User: The target is the exodeoxyribonuclease 7 small subunit from a Gemmatimonadota bacterium.

Target sequence: MADDEIQNNVTLEERLARLNEIVRNLEEDTIDLEVALELFEEGIQHVRGAQSILNNAELRVKELVGSNEDLEVQQLKDDS

Starting nanobody: EVQLVESGGGLVQAGGSLRLSCVASGIRVSVSTLAWYRQPPGNERDWVATIMYNKIKYADSVKGRFTVSRDNAKNTLYLQMNSLEPEDTATYYCWDERKEIWGQGTLVTVSS

Computed backbone of the complex, before any changes:
């Protein structure tokens, strides 16, 4: 199995929504320390997951821009 | 070192039930994004379910029949499989997102 892209079906929007919820919970004055540490660890994981999604999207954009750049150059040659 | 060890697979009749376990070490299940996958014989691994904190998502093919849960004290992820069908025959794997680690898998065979 190719391991370079494992789909766990969690979207960027879902990760960001959960991060917002975590931040709200961490801002509560009465939060228990043990709960806060678990939320913080979860938050770090979602930041890393969001970063991974964004990195993969950047790579896909670079591939498309390179392909589009080749296509645009080729179109200019054909028109002239 | 992170390890995931699946267990609970076996031979079961169609309509039956099994509960799979994934015992984790080196990660904390309570705060991990974890997933179950399965690989039918001769096919690619298919996504089954994901747990992200208190959100659980299921593949359409298992919705209503499979349930994911965890026991944080035992650091264990579970997959309860009910109303099993021959098409559920596969090796089942748990997967940890952060470390990108697979377990060794546990074979489930559903006979008609």
């Amino acid at each position: 199995m190719a391991d370079d892209e494992i789909q766990n079906n969690v979207t960027l929007e879902e990760r960001l929504a959960r991060l917002n919820e975590i931040v709200r919970n961490l801002e509560e004055d009465t939060i228990d320390l043990e709960v806060a540490l678990e939320l913080f660890e979860e938050g770090i994981q979602h930041v890393r997951g969001a970063q991974s999604i964004l990195n993969n999207a950047e790579l896909r954009v670079k591939e498309l821009v390179g392909s589009n750049e080749d296509l645009e150059v080729q179109q200019l040659k054909d028109d002239s | 070192e992170v390890q995931l060890v699946e267990s609970g697979g076996g031979l079961v009749q169609a309509g039956g039930s099994l509960r799979l376990s994934c015992v984790a070490s080196g990660i904390r299940v309570s705060v991990s994004t974890l997933a179950w996958y399965r690989q039918p014989p001769g096919n690619e691994r298919d996504w089954v379910a994901t747990i992200m904190y208190n959100k659980i998502k299921y593949a359409d093919s298992v919705k209503g029949r499979f349930t994911v849960s965890r026991d944080n004290a035992k650091n264990t992820l579970y997959l309860q499989m009910n109303s099993l069908e021959p098409e559920d025959t596969a090796t089942y794997y748990c997967w940890d997102e952060r470390k990108e680690i697979w377990g060794q898998g546990t074979l489930v065979t559903v006979s008609s």

Expert: All the structures and outcomes here are computed predictions, untested by experiment.

User: Numbering each chain sequentially, what does Met52 to Ile do in the nanobody's CDR2?

Expert: Met52 rests against the target's Val10, Glu14 and His46. The variant scores level with the start, which remains the working design. Ile keeps Glu14 and His46 but loses Val10, and contacts gained and lost elsewhere may cancel out.

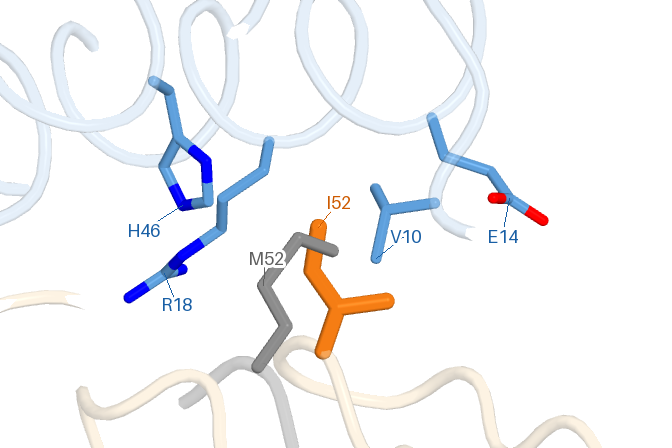
Met52 to Ile, with the old side chain gray, the new one orange, and target Val10, Glu14, Arg18 and His46 blue. The close-ups each come from a single predicted structure, whose polar contacts are dashed; the discussion ignores those that don't recur across predictions.

User: What about Val31 to Lys in CDR1?

Expert: Val31 lies against the target's Glu38, Glu41 and Glu42. The score is essentially unchanged, and Val stays. Lys might seem suited to this acidic patch, but the variant has no reliable pose to show any pairing.

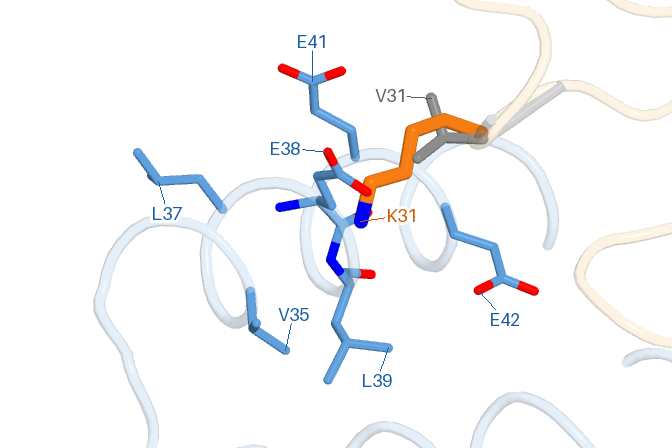
Val31 to Lys, overlaid on the earlier pose near target Glu38, Glu41 and Glu42.

User: And Lys55 to Thr in CDR2?

Expert: Lys55 forms a salt bridge with the target's Glu14. The substitution is predicted to stabilize the complex and enters the working design. Thr still touches Glu14, while the binder's Met52 gains contact with Arg18. The bridge may be dispensable because the binder's Lys57 also pairs with Glu14.

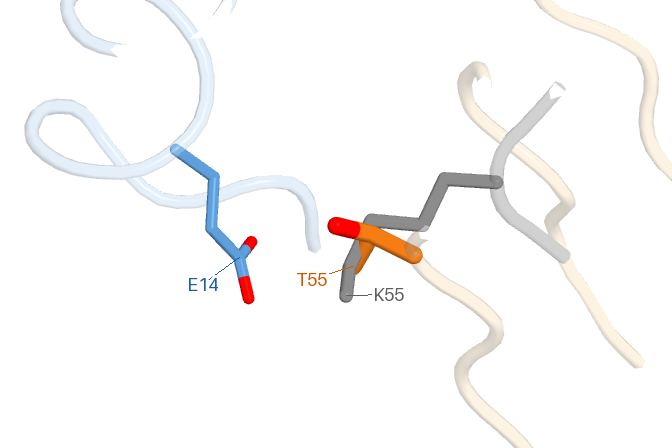
Lys55 to Thr beside target Glu14.

User: How does Met52 to Val fare?

Expert: Met52 now contacts the target's Glu14, Arg18 and His46. Val scores below the working design and is dropped. Its pose is uncertain, but it may be too short to fill this space.

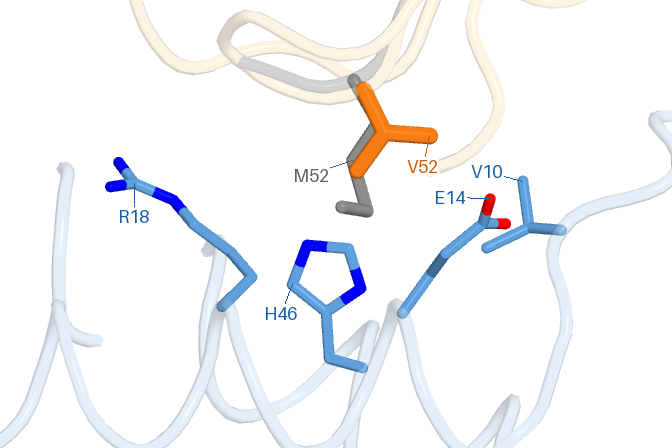
Met52 to Val near target Val10, Glu14, Arg18 and His46.

User: Suppose Lys57 to Thr comes with Glu97 to Asp in CDR3?

Expert: Lys57 hydrogen-bonds to the backbone of target Asn9 and pairs with Glu14. Glu97 hydrogen-bonds to Asn8, pairs with Arg15 and touches Gln45. The variant is predicted to destabilize the complex greatly, and no dependable pose emerges. Shortening both side chains could break both salt bridges, though their effects cannot be separated.

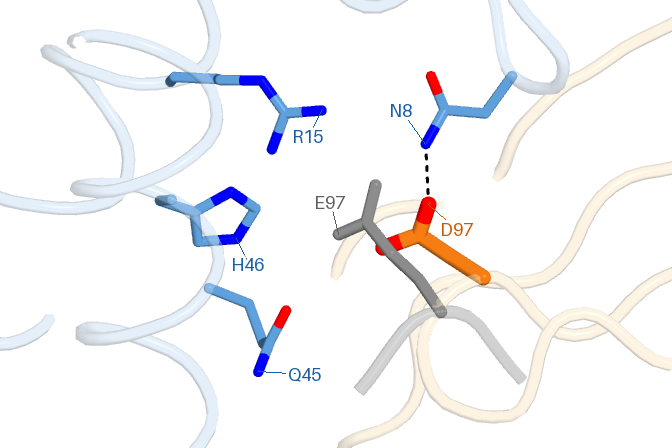
Glu97 to Asp near target Asn8, Arg15, Gln45 and His46.

User: What happens with Thr33 to Tyr in CDR1?

Expert: Thr33 only grazes the target's Asn8 and His46. Tyr scores far below the working design. The variant cannot be placed with confidence; a plausible reading is that there is no room for a ring.

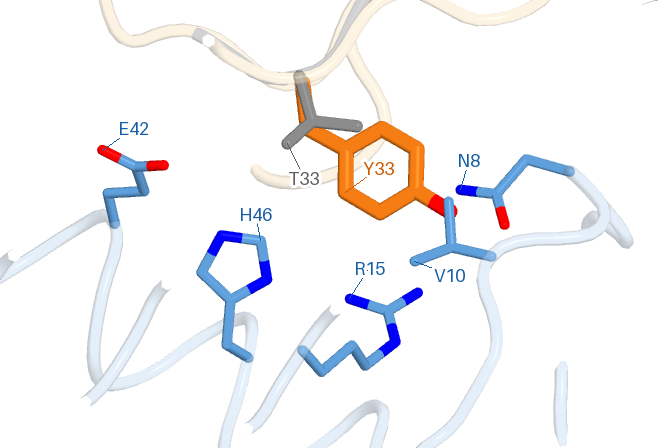
Thr33 to Tyr, overlaid on the earlier pose near target Asn8, Glu42 and His46.

User: And Val31 to Ile together with Arg98 to Ser in CDR3?

Expert: In the current model, Val31 touches the target's Leu39 and Arg98 forms a salt bridge with Glu41. This pair scores above the working design, so both carry forward. Ile31 contacts Glu38 as well as Leu39, and Ser98 lies against Gln45. Fuller hydrophobic packing may outweigh the lost bridge, but neither substitution is tested alone here.

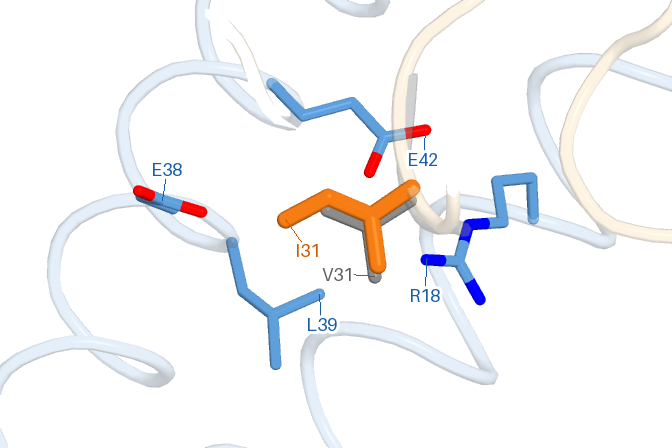
Val31 to Ile near target Arg18, Glu38, Leu39 and Glu42.

User: What does Tyr53 to Phe do in CDR2?

Expert: Tyr53 leans on the target's Arg18. Removing its hydroxyl is predicted to destabilize the complex, so Tyr stays. Phe touches Arg18 and Glu21 but cannot hydrogen-bond with its side chain, which may matter among charged neighbors. The binder's Thr55 and Trp95 also lose contacts.

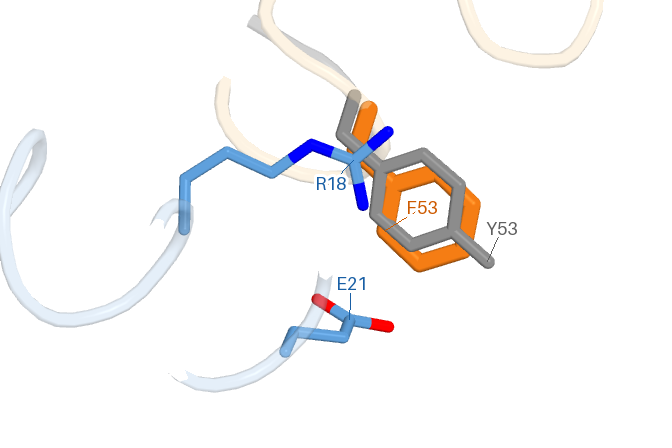
Tyr53 to Phe beside target Arg18 and Glu21.

User: How about Thr50 to Asn, also in CDR2?

Expert: Thr50 makes only slight contact with the target's Asn8 and Val10. Asn scores far below it and leaves the pose unresolved. Threonine's compact, branched shape may matter more than polarity alone.

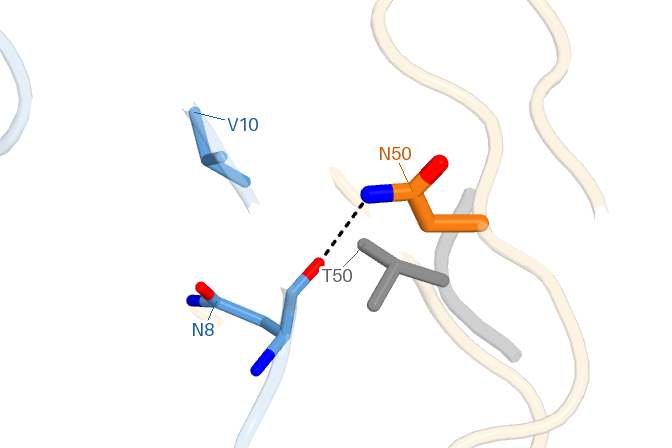
Thr50 to Asn near target Asn8 and Val10.

User: And Ser98 to Thr?

Expert: Ser98 sits against the target's Gln45. The variant scores below the working design and is set aside. Thr touches Glu41 and Glu42 and makes a backbone hydrogen bond with Gln45, so the contacts do not explain the loss.

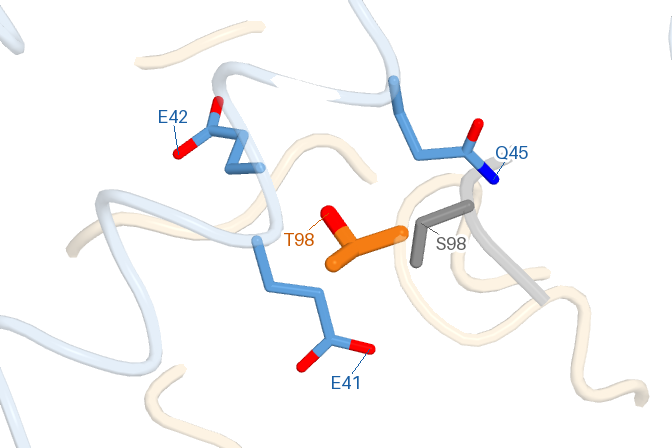
Ser98 to Thr near target Glu41, Glu42 and Gln45.

User: What about Thr50 to Ile?

Expert: Thr50 again just brushes the target's Asn8 and Val10. Ile is predicted to destabilize the complex, and Thr is retained. Ile packs against Val10 but lacks the hydroxyl, which could be useful beside the backbone of Asn8.

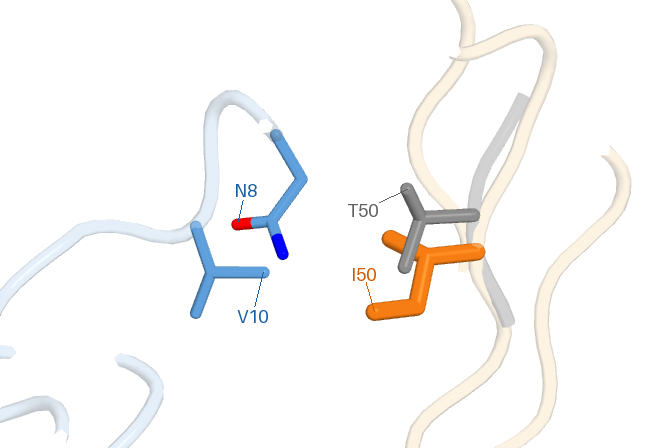
Thr50 to Ile near target Asn8 and Val10.

User: What does Met52 to Ile do in the present background?

Expert: Met52 here touches the target's Val10, Glu14, Arg18 and His46. This time Ile scores above Met and joins the working design. It contacts just Arg18 and His46, perhaps fitting more snugly than flexible Met while offering more bulk than Val. The same substitution was neutral earlier, so its value appears to depend on the other changes.

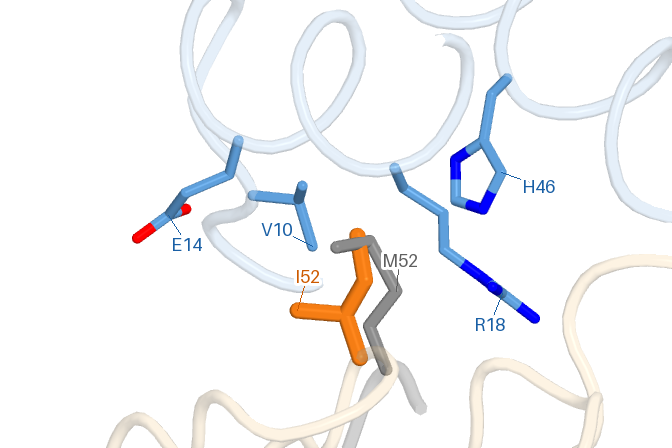
Met52 to Ile among target Val10, Glu14, Arg18 and His46.

User: And Thr50 to Arg with Ile52 to Leu?

Expert: Thr50 now hydrogen-bonds to the backbone of target Asn8, and Ile52 rests on Arg18 and His46. Together the substitutions are predicted to destabilize the complex severely. No trustworthy pose results. Arg may crowd the target's loop, though Leu could also contribute.

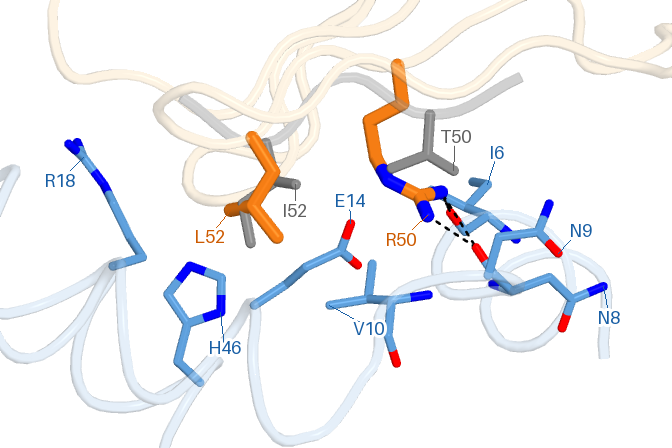
Thr50 to Arg and Ile52 to Leu near target Asn8, Val10, Arg18 and His46.

User: How does Ser32 to Leu in CDR1 fare?

Expert: Ser32 scarcely reaches the target's Glu42. The variant scores far below the working design, with no settled pose. A larger, nonpolar side chain may distort CDR1 or sit poorly beside the glutamates.

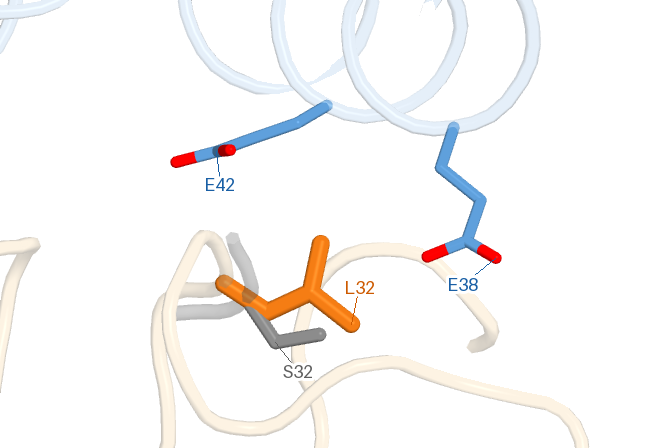
Ser32 to Leu near target Glu38 and Glu42.

User: What about Ile27 to Leu in CDR1 with Glu100 to Arg in CDR3?

Expert: Ile27 skims the target's Glu38, and Glu100 skims Gln45. The pair scores below the working design and is discarded. Leu27 still only brushes Glu38, while Arg100 grazes Asp3, Asp4 and Gln45 without a salt bridge. These faint contacts offer no clear explanation.

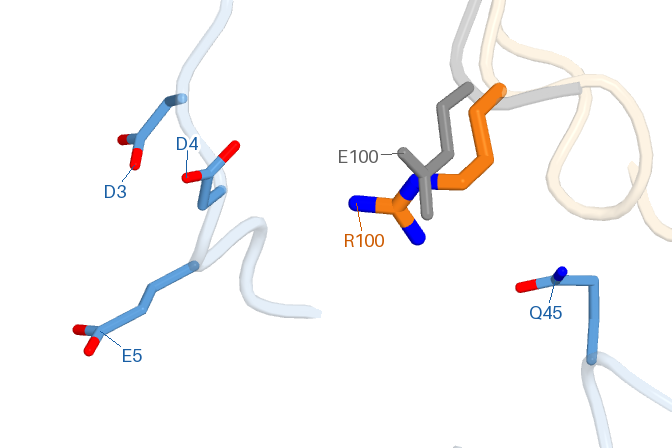
Glu100 to Arg near target Asp3, Asp4, Glu5 and Gln45.

User: And Ile52 to His with Ser98 to Leu?

Expert: Ile52 packs against the target's Arg18 and His46, and Ser98 now hydrogen-bonds to Glu42. A large destabilization is predicted, and the pose is unreliable. Either a polar ring at 52 or a nonpolar side chain among the glutamates could be responsible.

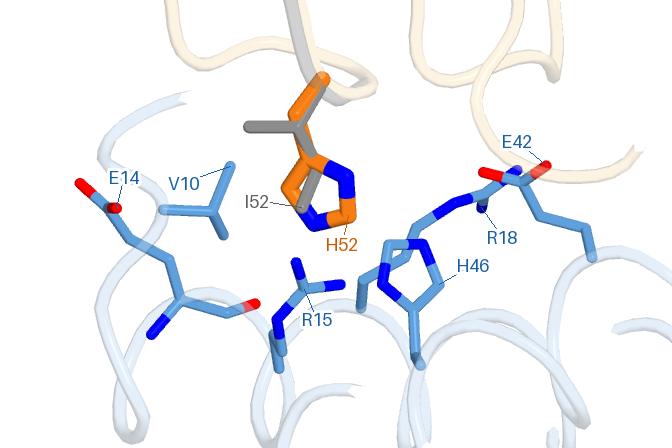
Ile52 to His, overlaid on the earlier pose near target Glu14, Arg18 and His46.

User: What happens with Thr50 to Met and Glu97 to Tyr?

Expert: Both original residues hydrogen-bond to the target's Asn8, and Glu97 also pairs with Arg15 and touches Gln45. This variant scores far below the working design. Its placement is uncertain, but Met lacks the hydroxyl and Tyr lacks the charge, so either may undo a polar anchor.

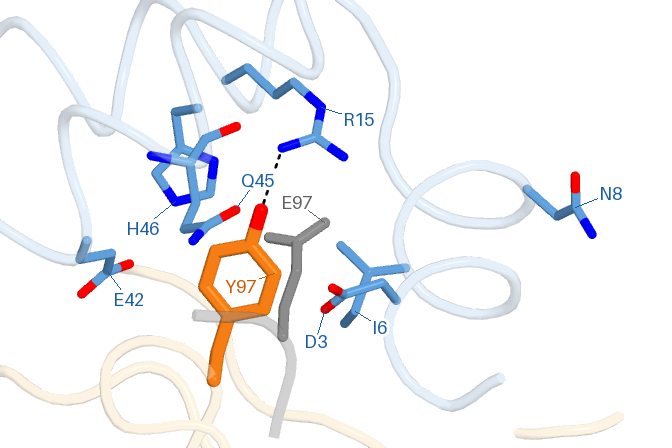
Glu97 to Tyr near target Asn8, Arg15, Gln45 and His46.

User: And Ser98 to Arg?

Expert: Ser98 has its hydrogen bond to the target's Glu42. Arg is predicted to stabilize the complex greatly and is adopted. It forms salt bridges with Glu38, Glu41 and Glu42 and touches Gln45, while the binder's Lys99 loses its bridge to Glu41. A long, positive side chain likely suits this acidic cluster. This restores the starting residue, which originally lay near the like-charged target Arg48, so the other changes may help it sit differently.

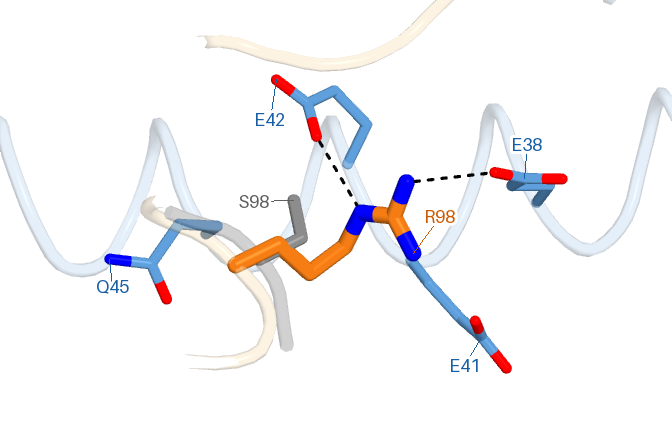
Ser98 to Arg among target Glu38, Glu41, Glu42 and Gln45.

User: Which design is best overall?

Expert: That last variant, which scores far above the start and has a confidently predicted interface. Its net changes are Val31 to Ile, Met52 to Ile and Lys55 to Thr.

Final nanobody: EVQLVESGGGLVQAGGSLRLSCVASGIRVSISTLAWYRQPPGNERDWVATIIYNTIKYADSVKGRFTVSRDNAKNTLYLQMNSLEPEDTATYYCWDERKEIWGQGTLVTVSS

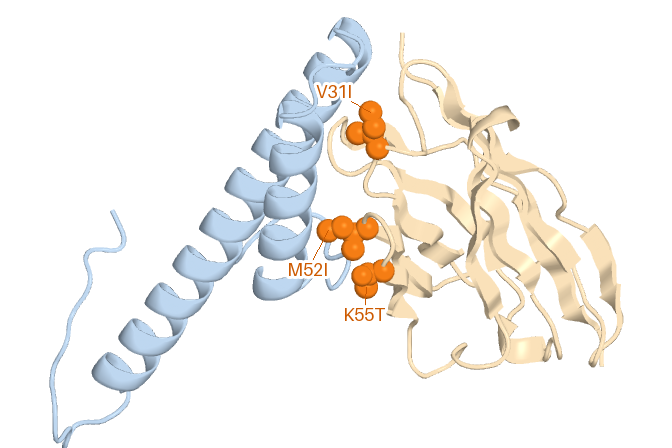
The final complex, with the target pale blue, the binder pale orange and side chains that differ from the start as orange spheres.

User: What does this target want from a binder?

Expert: The predictions favor positive charge facing the target's acidic helix, with binder Arg98 reaching Glu38, Glu41 and Glu42, and Arg28 pairing with Glu38. Nearby, they favor long charged side chains, with binder Lys57 meeting Glu14 and Glu97 meeting Arg15, although these two are only ever changed alongside another residue. Thr does better than Lys at 55.

For packing, the favored design has binder Ile31 against the target's Leu39 and Ile52 against Arg18 and His46. Tyr53 also rests on Arg18 and hydrogen-bonds to Glu21. The framework residues Tyr37, Trp47 and Trp102, along with CDR3's Trp95, hold the target's loop from Ile6 to Asn9, though none of them is varied.

Small hydroxyl-bearing side chains are preferred at binder positions 32, 33 and 50, with Thr33 bonding to the target's Glu42 and His46, and Thr50 to the backbone of Asn8. The predictions argue against adding bulk at these positions, even where contact looks slight, and against shrinking 52 to Val or removing the hydroxyl from Tyr53.